How does a protein grip a surface where greasy side chains, charged groups and exposed backbone lie side by side? It has to cover the hydrophobic parts while giving partners to the polar groups it takes away from water. That is the problem facing our nanobody on the helices and loops of its target, a helix-turn-helix domain protein from Vibrio.

Here is the target: MKTNEHEQQSEPLYISDEQIRDLLDISQPTLWRLTKNGGLPESISGMRGKRPYAKFKAWAIERGMMTATQFLRL

And here is the starting nanobody: EVQLVESGGGLVQAGGSLRLSCAASGFTFSFYSMGWYRQAPGKQRVVVASITAFGNTEYANSVKGRFTISRDNAKNTVYLQMNSLKPEDTAVYYCARGYVWNERYVSSWGQGTQVTVSS

Folding the sequences together gives this model.
């Protein structure tokens, strides 16, 4: 996940399972359940624990998965 | 196919309470966040409250401490409990699906239910 020292408009390419869990305040089993049944974009083949950032963001916005405060950390 | 149907609006005296309901259908309710907007006469539609798929809530400053949003995933229903009502709360209240803190990200709207608070 991009840190705040980069104030550019470009988005990261990837977001990790750890970053998603911290952002949404969920457990790993919940993250797997969202992947299986909740439409959360899957990890990139060959990049263990990394998911496409743009797809994750689109999913989170469509579903409203974040509070406004959580959205600021994205 | 996606439908949001509000109910529970009406006329109530200032200081009173009212509970709005929004029955949802046409999507997997438990995987979406929901919210309430309101539009007072002659004003823009503004967000009132939100509840995420995980149960986390947020409120507009004008309603904090008086309004409570909740959801029942078994009934595909979101609620707005409105206490200590003021005439300024008079508005059409709309159920909304999605990231409700930016109106352009709301993916579906209900038809609205009128709430009128008399002094």
């Amino acid at each position: 996940m991009k840190t705040n020292e980069h104030e550019q408009q470009s988005e990261p390419l990837y977001i990790s399972d750890e970053q998603i869990r911290d952002l949404l305040d969920i457990s790993q089993p919940t993250l797997w359940r969202l992947t299986k049944n909740g439409g959360l974009p899957e990890s990139i083949s060959g990049m263990r624990g990394k998911r496409p950032y743009a797809k994750f963001k689109a999913w989170a916005i469509e579903r409203g998965m974040m509070t406004a405060t959580q959205f600021l950390r994205l | 196919e996606v439908q949001l149907v509000e109910s529970g609006g009406g006329l109530v005296q200032a200081g009173g309470s009212l509970r709005l309901s929004c029955a949802a259908s046409g999507f997997t309710f438990s995987f979406y966040s929901m919210g309430w907007y309101r539009q007072a006469p002659g004003k823009q539609r503004v967000v009132v409250a939100s509840i995420t798929a995980f149960g986390n809530t947020e409120y507009a400053n004008s309603v904090k401490g008086r309004f409570t949003i909740s959801r029942d995933n078994a009934k595909n229903t979101v609620y707005l409990q409105m206490n200590s009502l003021k005439p300024e709360d008079t508005a059409v209240y709309y159920c909304a699906r999605g990231y409700v803190w930016n109106e352009r990200y709301v993916s579906s709207w209900g038809q609205g239910t009128q709430v009128t608070v008399s002094s």

Numbering runs sequentially along each chain and follows no antibody scheme. Every structure and binding outcome here is a computed prediction, with no experiment behind it. Each candidate is made from the best design so far, which we call the incumbent.

## Candidate 1

We begin in CDR2, with E to K at position 58. Predicted affinity falls far below the incumbent's. The glutamate rests against target T67 and A68 and hydrogen-bonds to the A68 backbone. With lysine, no reliable binding arrangement emerges, plausibly because its charged amine cannot accept that bond as a carboxylate can.

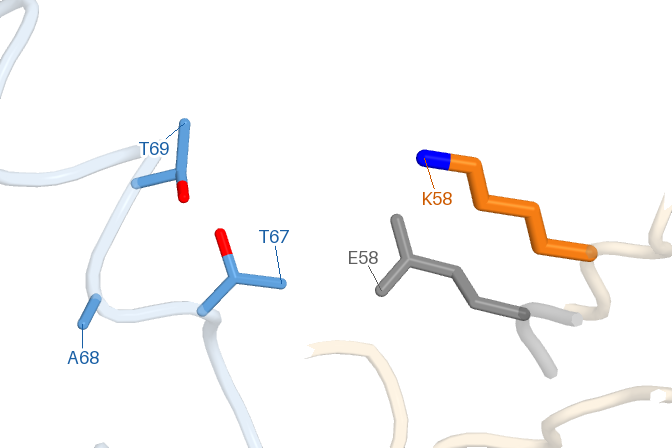
E to K at position 58, with the old side chain gray, the new one orange, and target T67, A68 and T69 blue. The close-ups each come from a single predicted structure, whose polar contacts are dashed; a bond that most other predictions lack is treated as absent in the text.

## Candidate 2

Next comes S to R at position 33, in CDR1. This variant is modelled as a severely compromised binder. Serine lies against target G64, bonds to the backbone of target R63 and G64, and also pairs its own backbone with that of R63. The arginine version cannot be placed with confidence, and so close an approach probably leaves no room for a long side chain.

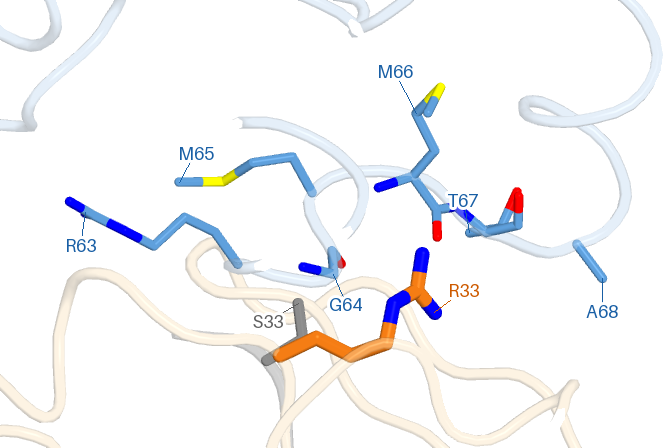
S to R at position 33, overlaid on the incumbent's pose beside target R63 through A68.

## Candidate 3

Next door, we try Y to K at position 32. Expected affinity for the target is sharply reduced. The tyrosine both leans on and hydrogen-bonds to target E62 and R63. Lysine could in principle pair with that glutamate, yet the complex becomes uncertain, suggesting that charge cannot replace a flat ring with a polar tip.

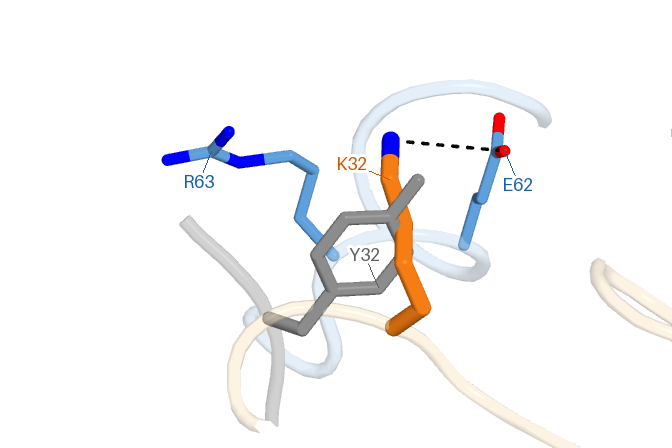
Y to K at position 32, with target E62 and R63.

## Candidate 4

Now to CDR3, and Y to K at position 99. Against the incumbent, computed affinity is greatly diminished. The tyrosine sits against target A68 and F71, both nonpolar. Lysine yields no dependable pose, perhaps because it offers this patch a flexible, charged chain in place of a broad aromatic face.

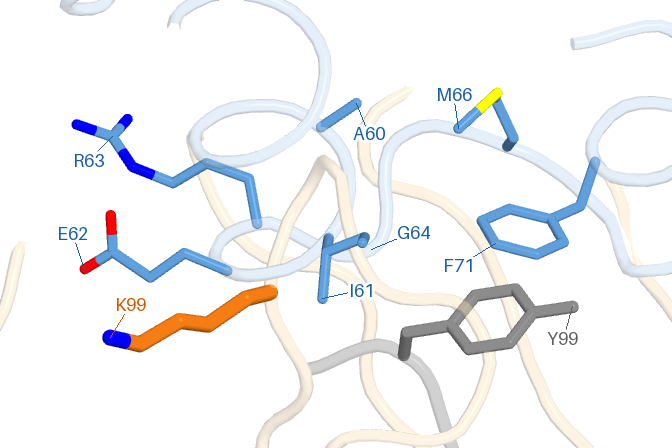
Y to K at position 99, overlaid on the incumbent's pose near target I61, G64, M66 and F71.

## Candidate 5

Three edits arrive together: F to N at position 54, E to K at position 58, and Y to D at position 99. The result is predicted to be a much poorer binder. In the incumbent, F54 of CDR2 covers hydrophobic target residues I26, L34 and M65. The candidate gives up two aromatic rings and has no convincing placement. Since the lysine is already damaging alone, we cannot say what the other edits cost.

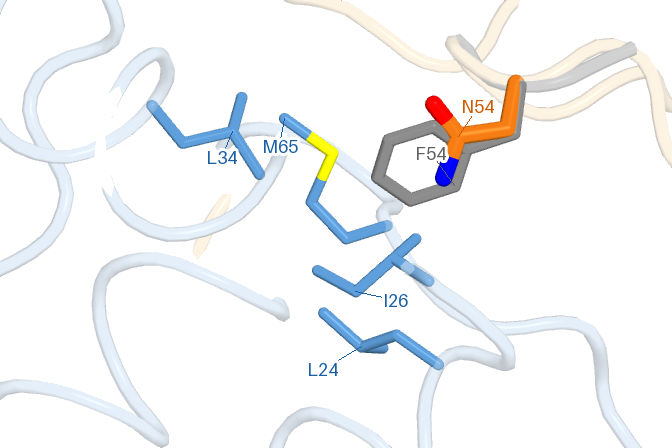
F to N at position 54, overlaid on the incumbent's pose with target L24, I26, L34 and M65.

## Candidate 6

Consider Y to D at position 105, in CDR3. Predicted affinity drops steeply. The tyrosine lies against I61 on a target helix, whereas the aspartate variant has no settled position. A short, charged group is presumably a poor substitute for a large ring beside isoleucine.

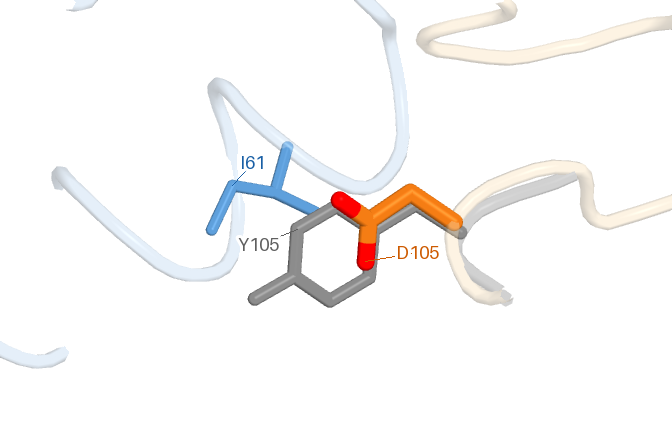
Y to D at position 105, overlaid on the incumbent's pose beside target I61.

## Candidate 7

We return to CDR1 for Y to R at position 32. Modelled affinity ends up far beneath the incumbent's. Arginine has a flat end group and can donate hydrogen bonds, but it gives no trustworthy complex. The fit to target E62 and R63 seems to depend on tyrosine's particular shape.

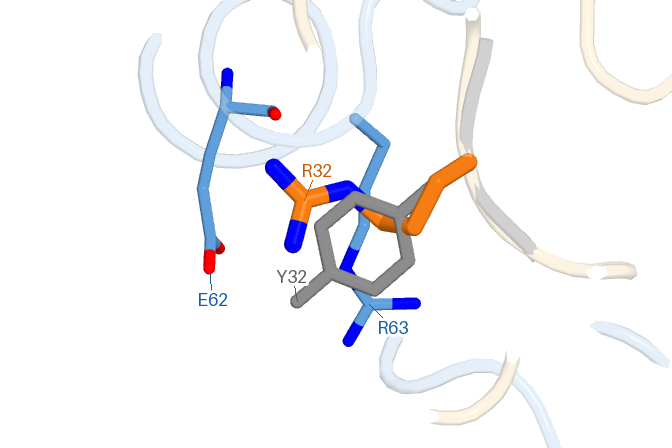
Y to R at position 32, overlaid on the incumbent's pose with target E62 and R63.

## Candidate 8

This one combines S to A at position 33, F to N at position 54, and E to K at position 58. In the prediction it behaves as a badly compromised binder. The edits remove a hydroxyl that bonds to target backbone, a ring on the hydrophobic patch, and the carboxylate at target A68. No firm pose remains, and the lysine alone could account for that.

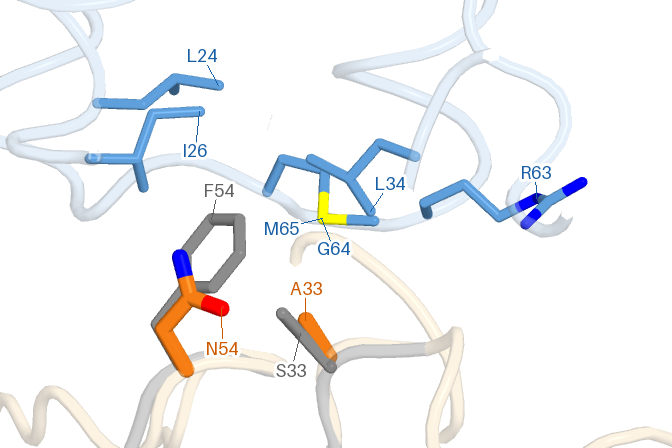
F to N at position 54 and S to A at position 33, overlaid on the incumbent's pose near target I26, L34 and R63 through M65.

## Candidate 9

What about Y to I at position 105? Computed affinity is heavily reduced. Isoleucine is a hydrophobic partner for target I61, yet the binding arrangement is unresolved, as it is with aspartate. We can infer that the tyrosine's reach or shape matters beyond simple greasiness.

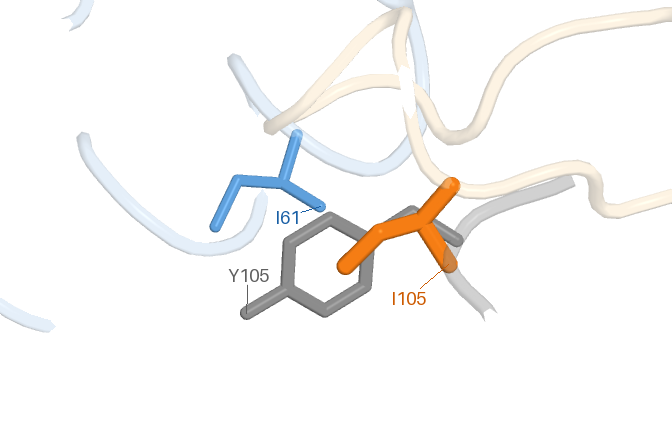
Y to I at position 105, overlaid on the incumbent's pose beside target I61.

## Candidate 10

Now take Y to E at position 32. Expected affinity is far lower than for the incumbent, which is still the starting design. Glutamate might have paired with target R63, but no credible complex forms. With both charges failing here, the likeliest cause is the loss of tyrosine's combined packing and hydrogen bonding.

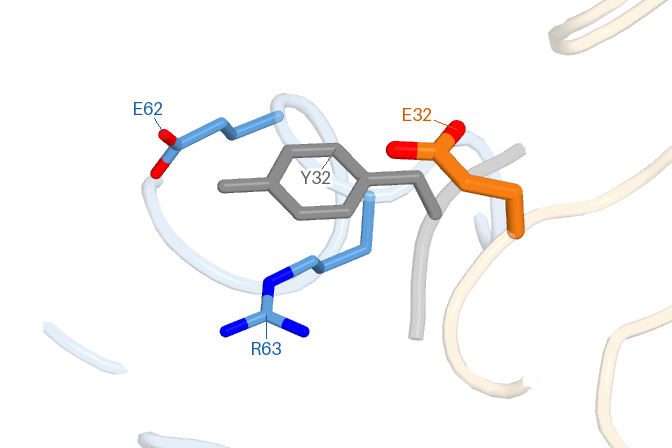
Y to E at position 32, with target E62 and R63.

## Candidate 11

Also in CDR1, we have M to V at position 34. This variant is predicted to be an improved binder, and it becomes the incumbent. Neither residue keeps steady contact with the target, so the contacts do not explain the gain. Valine may support the loop differently, but that is conjecture.

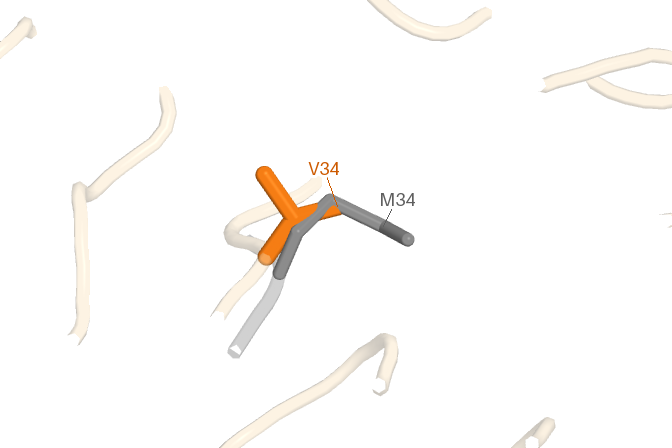
M to V at position 34, with no target residue close enough to draw.

## Candidate 12

Here the edits are S to A at position 33, R to K at position 104, and S to T at position 107. Predicted affinity improves, and all three carry forward. Alanine gives up serine's side-chain bond to target G64, but still nestles against it and keeps the backbone pairing with target R63. Small size therefore appears to matter more than the hydroxyl. In CDR3, position 104 has no steady target contact and position 107 only grazes target E62, before and after. No single edit can take the credit.

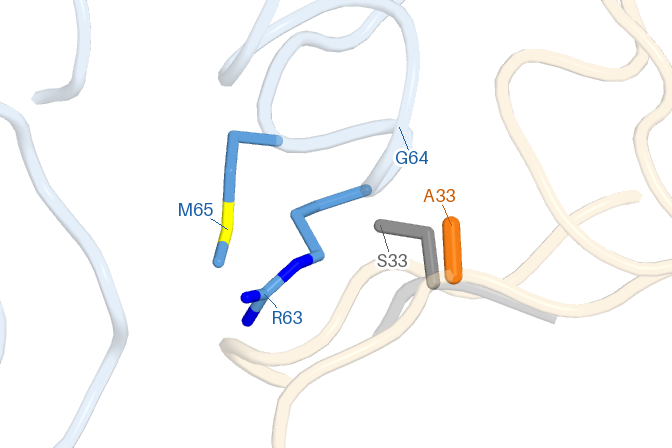
S to A at position 33, with target R63, G64 and M65.

## Candidate 13

Next is S to E at position 30, in CDR1. Computed affinity rises above the incumbent's, so this candidate takes over. Serine has no lasting contact with the target, while glutamate just brushes target R33. Attraction between opposite charges may help, although the contact is too light to call a salt bridge.

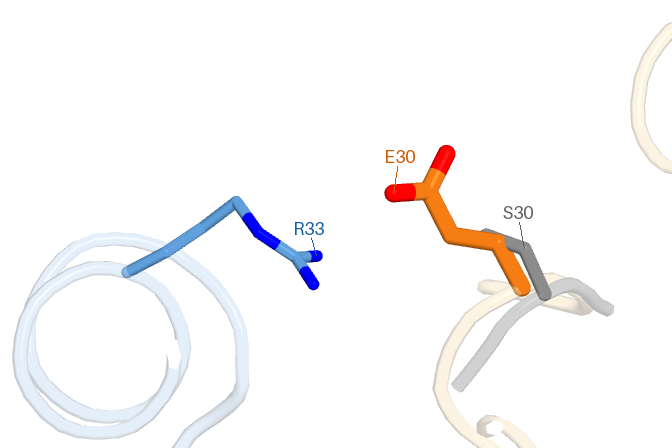
S to E at position 30, with target R33.

## Candidate 14

We now combine N to F at position 56, E to D at position 58, and G to Y at position 98. The variant is modelled as a far weaker binder. In the incumbent, N56 touches target T67, E58 reaches the backbone of target A68, and G98 skims target I61 through G64. The candidate cannot be positioned reliably. Aspartate may be too short, or either ring may crowd the interface, and we cannot separate those possibilities.

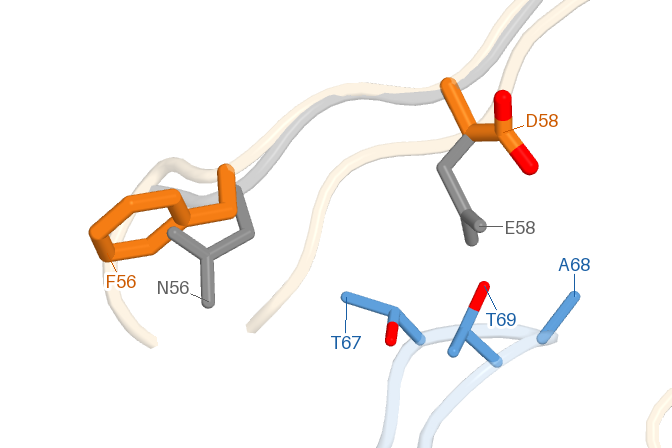
E to D at position 58 and N to F at position 56, overlaid on the incumbent's pose with target T67, A68 and T69.

## Candidate 15

Here is F to N at position 54, by itself. Expected affinity is greatly reduced. The incumbent's phenylalanine fits against target L24, I26, L34 and M65. Asparagine loses L34 and scarcely reaches the others. Elsewhere, binder N56 loses its packing against target T67, and binder Y99 against target G64. The ring thus seems both to cover the hydrophobic patch and to help seat the rest of the interface.

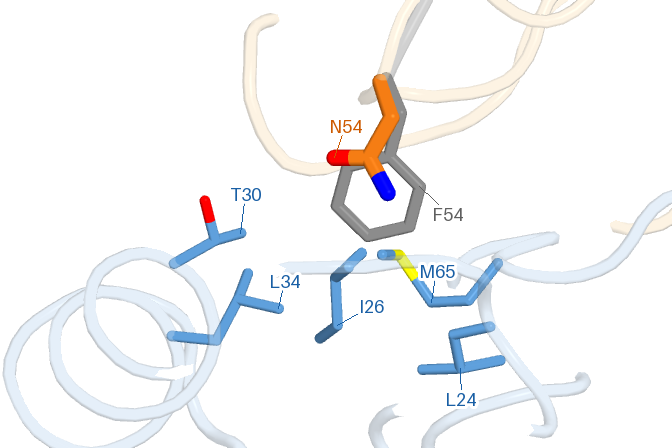
F to N at position 54, with target L24, I26, T30, L34 and M65.

## Candidate 16

This candidate carries N to K at position 56, E to K at position 58, and Y to N at position 99. Predicted affinity falls far short of the incumbent's. Before the edits, binder N56 and E58 meet target T67, while binder Y99 pairs backbones with target I61 and spreads across target G64, M66, A68 and F71. Afterwards there is no clear binding mode. Losing the ring and the carboxylate probably hurts, but the effect of position 56 is not isolated.

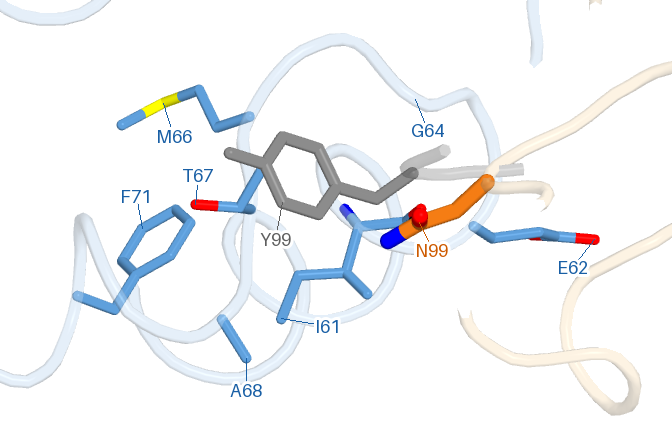
Y to N at position 99, near target I61, G64, M66, A68 and F71.

## The design and its target

The overall best is candidate 13, predicted to bind far better than the start. It carries S to E at position 30, S to A at position 33, M to V at position 34, R to K at position 104, and S to T at position 107.

Its sequence is: EVQLVESGGGLVQAGGSLRLSCAASGFTFEFYAVGWYRQAPGKQRVVVASITAFGNTEYANSVKGRFTISRDNAKNTVYLQMNSLKPEDTAVYYCARGYVWNEKYVTSWGQGTQVTVSS

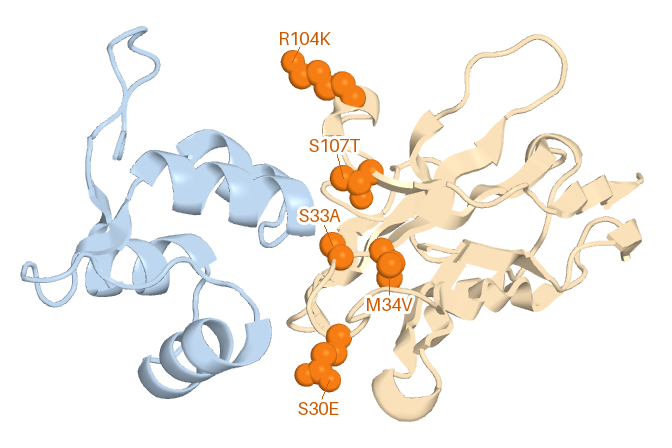
The whole final complex, with the target pale blue, the binder pale orange, and side chains that differ from the start as orange spheres.

So what does this target want? The predictions favor aromatic side chains on its nonpolar patches: binder F54 on target L24, I26, L34 and M65, binder Y99 around target M66, A68 and F71, and binder Y105 on target I61 and F71. Binder F31 and W101 add packing, though no candidate tests them.

For the polar groups, the predictions favor tyrosine at binder position 32 against target E62 and R63, glutamate at 58 to reach the backbone of target A68, and a small residue at 33, where the two backbones meet. Valine at 34 and glutamate at 30 also help, for less certain reasons. The things to avoid, on this computed evidence, are bulk at 33, lysine at 58, and trading the tested rings for charged or smaller side chains.